# A minibinder on the helical face of a Kordia HPt domain

The binder covered a mostly helical surface of an HPt domain-containing protein from Kordia, where a hydrophobic patch lay beside a pair of histidines, with charged side chains around the rim. It reached this surface mainly through its first and third helices.

Target sequence: MQLDSPNLSYIKELADGDAEFEASLIAILKKELPKEKEAFLESIRKQNYQNSAAHVHKIKHKISILGLEKSYDFAIAFEEDLKNDNPEQYDTFLKILQNMEEFLTTI

Starting binder: SIIRELLRIYFTLLLSGSNSAEEKAEARALLRALIPMIEVAMAEGVATDLEARAYRVKKDEAEYEEEEEEEED

All structures were computed, and their effects on binding were predicted rather than measured. Each design was built on the best one so far, called the parent, and its swaps were dropped unless described as kept. Residues belong to the binder unless labelled as the target's.

## The two contact helices

Following R to P at position 4 and L to Y at position 14, the complex showed greatly impaired predicted binding. In the parent's first helix, R4 formed a salt bridge with target D16, and L14 rested against target H61. The variant could not be placed reliably. Proline removed the charge and may have disturbed the helix, although tyrosine's bulk could also have mattered.

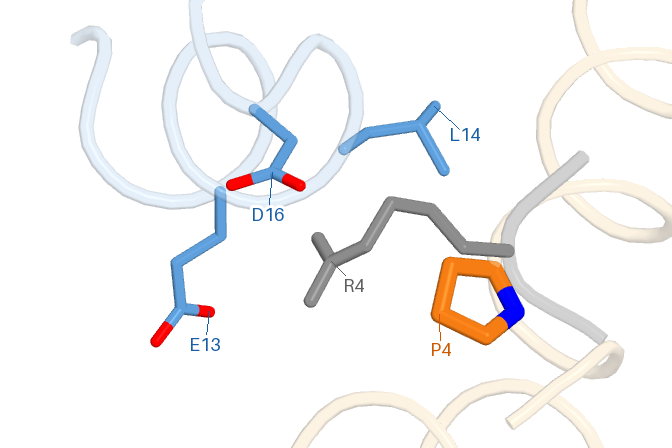
R to P at position 4 near target E13, L14 and D16, with the old side chain gray, the new one orange and target residues blue. Each close-up shows one of several predicted models, with close polar atoms joined by dashes; only those that persist from model to model count as bonds in the text.

The variant with L to Y at position 15 and E to M at position 61 showed poorer modelled binding. Y15 kept leucine's neighbours and also reached target L25 and L29, but M61 gave up glutamate's hydrogen bonds to target H57 and H61. The extra packing may not have repaid the lost polar contacts.

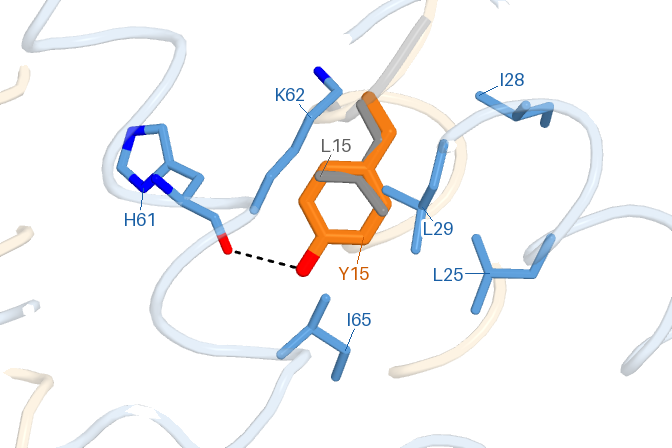
L to Y at position 15 among target L25, L29, H61, K62 and I65.

With G to S at position 17 and R to M at position 53, the binder was predicted to perform like the parent. S17, in the loop after the first helix, gained a hydrogen bond to target E32. In the third helix, M53 stayed against target Y10 but lost arginine's salt bridge to target E69, so gain and loss may have cancelled.

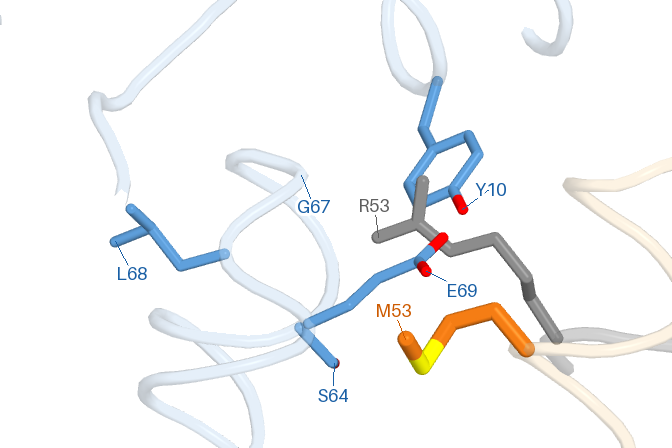
R to M at position 53 beside target Y10, S64 and E69.

Following D to Q at position 60 and Y to V at position 64, computed binding was essentially unchanged. Q60 traded a salt bridge with target K60 for a hydrogen bond, while removing a negative charge near target E79, plausibly an even exchange. The smaller V64 still touched target H57.

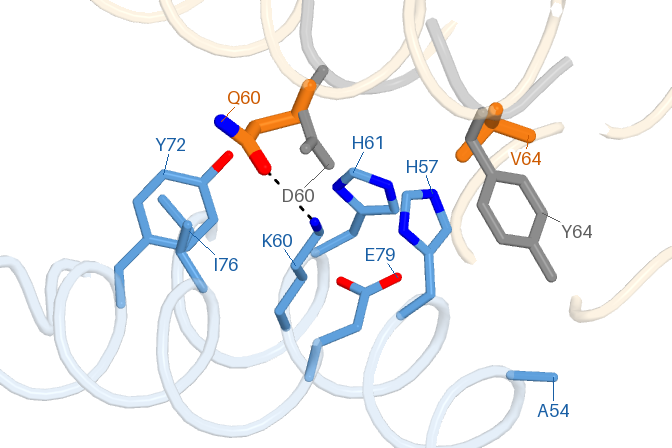
D to Q at position 60 and Y to V at position 64 near target H57, K60, I76 and E79.

The variant with L to V at position 15, R to T at position 56 and E to P at position 61 showed far poorer predicted binding. No dependable model of the complex emerged. The swaps removed a leucine lying against target I65, an arginine paired with target D73 and the glutamate that bonded both target histidines. Proline, which lacks a backbone amide hydrogen, may also have broken the third helix.

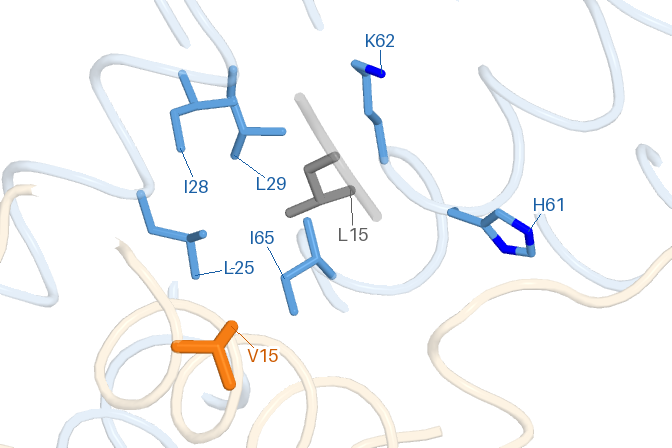
L to V at position 15, overlaid on the parent's pose, near target H61, K62 and I65.

## The loop and the charged rim

With S to Q at position 16, G to S at position 17 and R to M at position 53, the binder was expected to match the parent. Q16, like serine, only grazed target I28 and E32. S17 hydrogen-bonded to target E32, E36 and K58, perhaps offsetting the loss of the salt bridge between R53 and target E69.

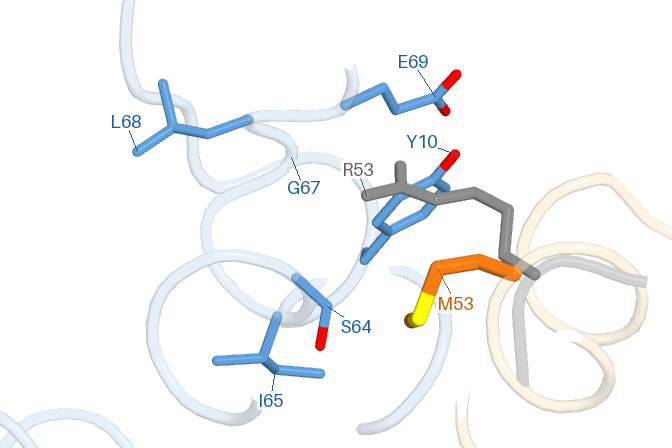
R to M at position 53 near target Y10, S64, I65 and E69.

Following R to K at position 8 and S to Q at position 16, modelled binding stayed about the same. Lysine preserved the salt bridge to target D18 and the packing against target L14 and F21, but lost arginine's hydrogen bonds to the target backbone. With Q16 still peripheral, this suggested that a long, positive side chain sufficed at position 8.

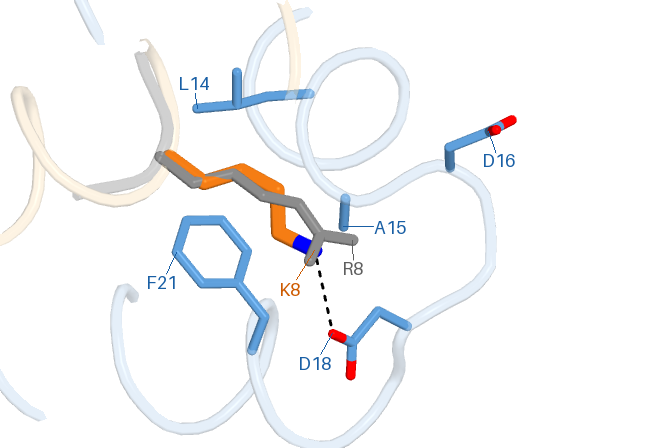
R to K at position 8 beside target L14, A15, D18 and F21.

The variant with R to W at position 4, L to I at position 14 and V to L at position 57 showed much poorer computed binding. Its placement was uncertain. Tryptophan could not replace arginine's charge beside target D16, and the other swaps reshaped side chains that had touched target H61. Any of them could have been responsible.

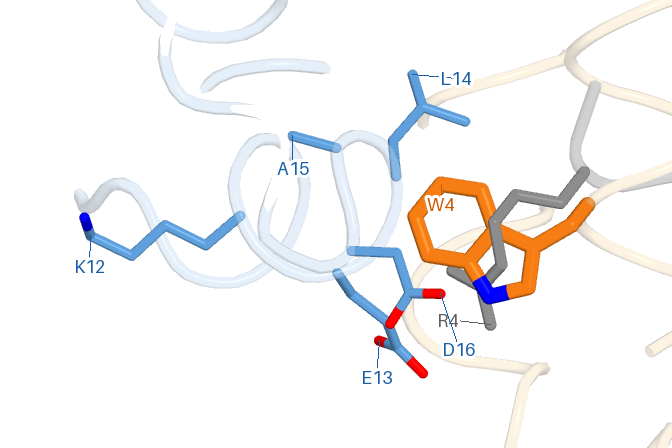
R to W at position 4, overlaid on the parent's pose, near target E13, L14 and D16.

With L to N at position 14, R to V at position 56 and D to R at position 60, the binder was predicted to underperform the parent. N14 hydrogen-bonded to target H61, but V56 lost hold of target Y72 and D73. R60 took over the pairing with target D73 at the expense of aspartate's bridge to target K60, suggesting that the original charge arrangement fitted better.

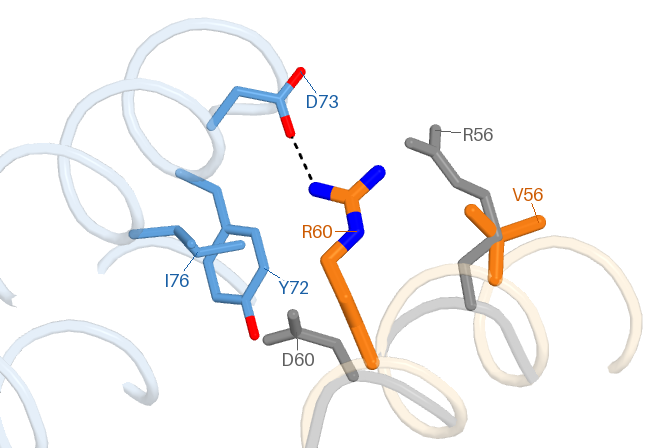
D to R at position 60 and R to V at position 56 near target Y72, D73 and I76, with the parent overlaid on the new pose.

## In and around the hydrophobic patch

Following L to F at position 7, F to Q at position 11 and L to I at position 15, predicted binding fell sharply. L7 had only brushed target L14, whereas F11 had covered target Y10, L14 and I65, with L15 alongside. Altered hydrophobic packing was a possible cause, but there was no trustworthy pose to check.

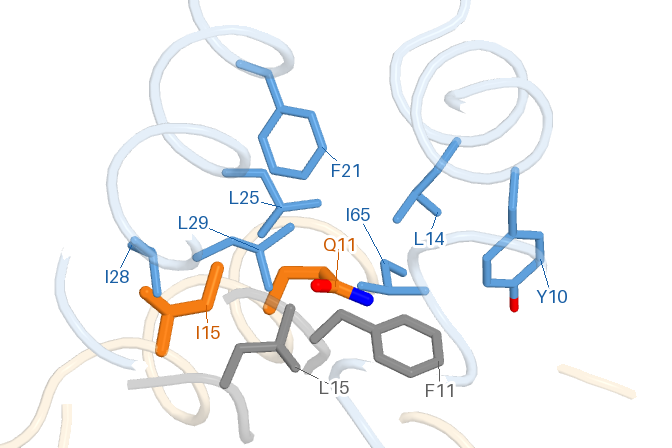
L to I at position 15 and F to Q at position 11, overlaid on the parent's pose, near target Y10, L14, L25 and I65.

The variant with F to N at position 11 and D to Q at position 73 showed better modelled binding and was kept as the parent. N11 touched target L14 and I65 but no longer target Y10, and position 73 made no lasting contact either way. Elsewhere, L15 reached target L29 and D60 no longer sat close to target E79. These indirect shifts may have helped, but neither swap could be credited alone.

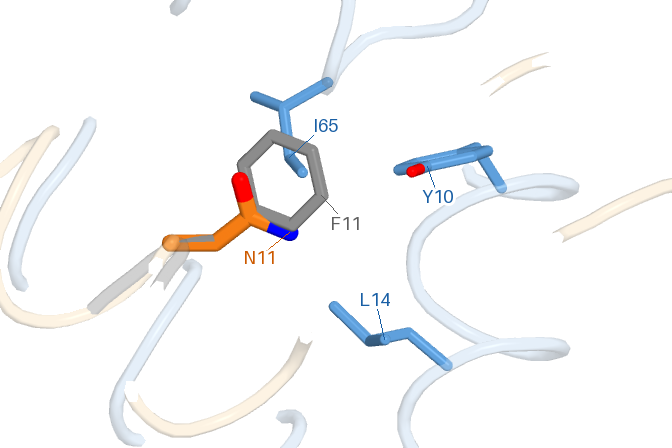
F to N at position 11 beside target Y10, L14 and I65.

With N to F at position 11, V to T at position 46 and D to P at position 49, the binder was expected to underperform its new parent. F11 regained target Y10, while positions 46 and 49 had no persistent contact before or after. The contacts did not explain the decline.

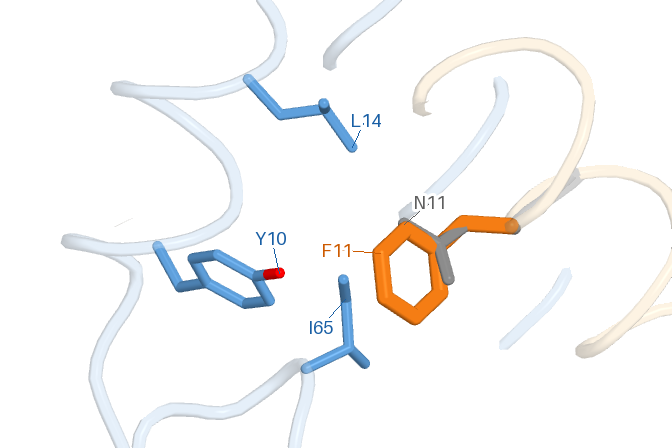
N to F at position 11 facing target Y10, L14 and I65.

Following G to S at position 17 and R to M at position 53, the complex showed impaired computed binding. S17 again bonded to target E32, but M53 now lost the packing against target Y10 as well as the salt bridge to target E69. That may be why a previously neutral pair was costly in this parent.

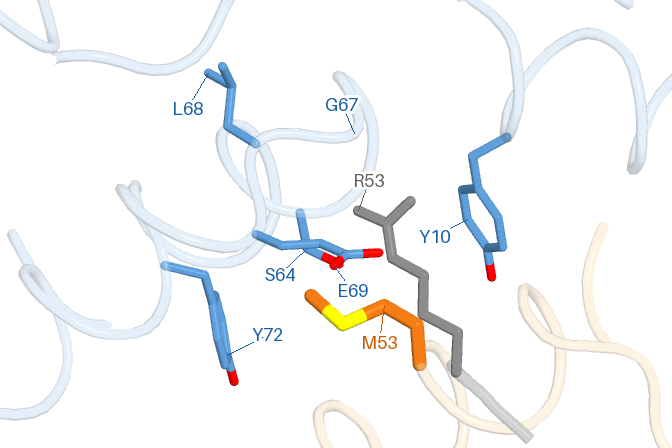
R to M at position 53 near target Y10, S64, E69 and Y72.

The variant with L to I at position 50 and R to N at position 56 showed poorer predicted binding. I50 retained leucine's contacts with target Y10, E13 and L14, whereas the short, neutral N56 lost the salt bridge to target D73. That loss seemed the likelier cause, consistent with the earlier designs that replaced R56.

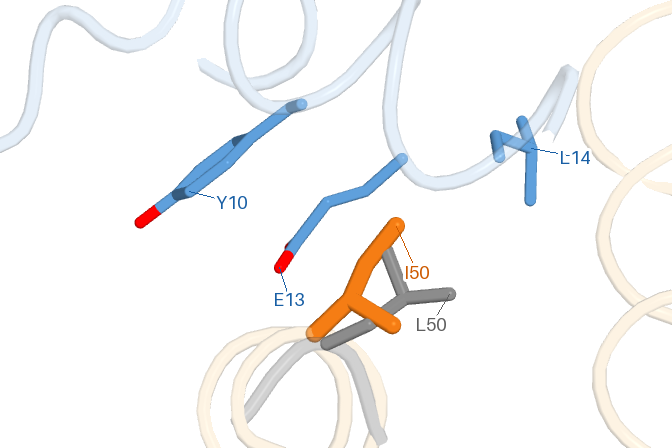
L to I at position 50 against target Y10, E13 and L14.

With E to D at position 5, N to F at position 11 and K to A at position 58, the binder was predicted to outperform the parent by a wide margin, and all three swaps were kept. F11 again met target Y10, to which the backbone of L50 regained a hydrogen bond. Positions 5 and 58 had no stable target contact before or after. Since restoring F11 had also accompanied a decline, the contacts left much of this gain unexplained.

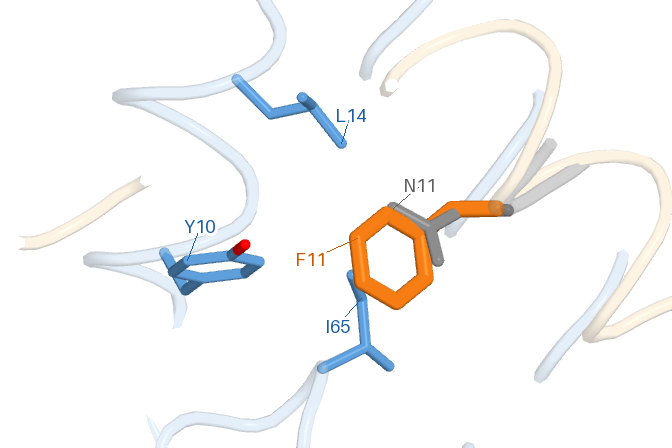
N to F at position 11 among target Y10, L14 and I65.

## The loop and the neighbouring helices

Following S to Q at position 16, G to S at position 17 and A to R at position 25, modelled binding was essentially unchanged. Q16 skimmed target I28 and E32, and position 25, in the second helix, stayed out of the interface. S17 hydrogen-bonded to target E32 and K58, again without evident benefit, perhaps because water competes for such sites at an interface's edge.

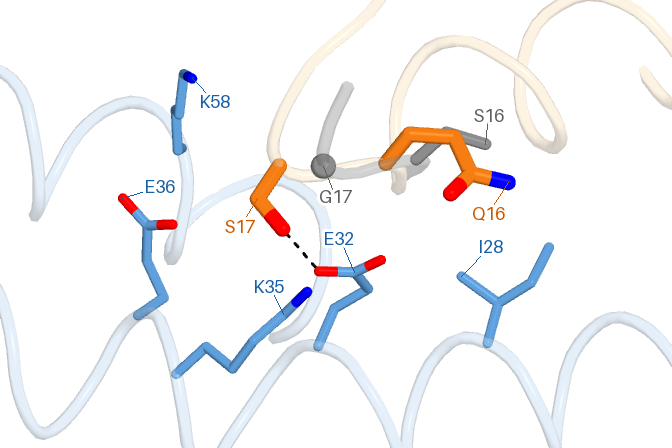
G to S at position 17 and S to Q at position 16 near target I28, E32 and K58.

The variant with S to Q at position 16 and R to M at position 53 showed better computed binding, and both swaps were kept. Q16 remained marginal. M53 gave up the salt bridge to target E69 but lay against target Y10, S64 and I65, while L15 reached target L25 and T48 bonded to target E13. Methionine's flexible, nonpolar chain had not packed against target I65 in earlier designs, all of which paired it with S17, so this fit may have made the difference.

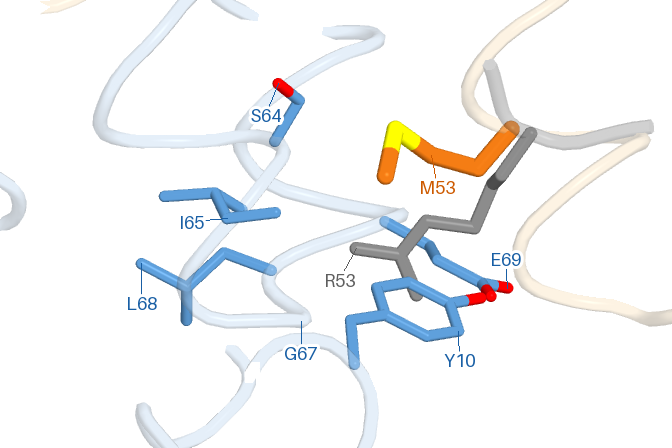
R to M at position 53 among target Y10, S64, I65 and E69.

With A to K at position 27 and D to P at position 49, the binder was expected to perform like the parent. Position 27 stayed clear of the interface, and P49 only brushed target Y10 and E13, much as aspartate had brushed the former. Proline may have been tolerated because it sat at the start of the third helix, where its missing amide hydrogen matters less.

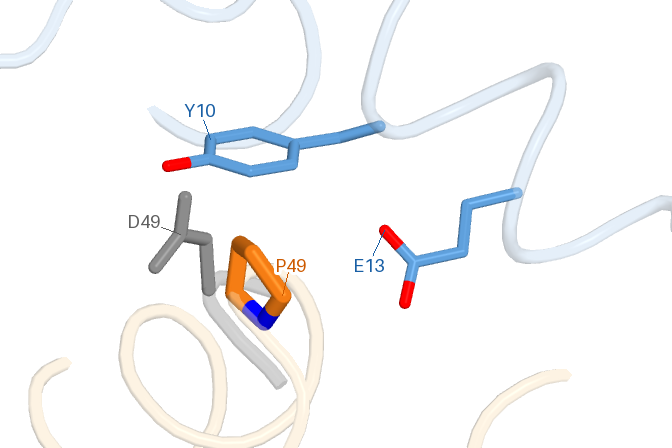
D to P at position 49 beside target Y10 and E13.

## The whole interface

The best design carried E to D at position 5, S to Q at position 16, R to M at position 53, K to A at position 58 and D to Q at position 73. Its interface was modelled with confidence, and its predicted binding was far better than the starting binder's.

Final binder: SIIRDLLRIYFTLLLQGSNSAEEKAEARALLRALIPMIEVAMAEGVATDLEAMAYRVAKDEAEYEEEEEEEEQ

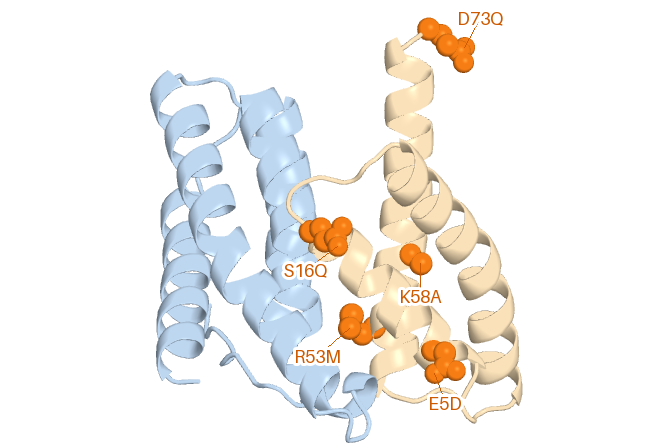
The final complex, with the target pale blue, the binder pale orange and side chains that differ from the start as orange spheres.

On the first helix, the predictions favored long, positive side chains at positions 4 and 8, facing target D16 and D18. They also favored leucines at positions 14 and 15, both against target H61, with L15 extending to target L25, L29 and I65. Position 11 covered target L14 and I65 as either phenylalanine or asparagine.

On the third helix, they favored nonpolar side chains at positions 50 and 57, against target Y10 and Y72 respectively, and methionine at position 53 only in some combinations. Polar partners completed the face: R56 for target D73, aspartate or glutamine at position 60 for target K60, E61 for target H57 and H61, and E67 for target K83.

The predictions argued against proline at positions 4 and 61 and against giving up R4, L14, L15, R56 or E61, and extra hydrogen bonds from position 17 brought no evident gain. Because every design combined swaps, each of these preferences remained an inference.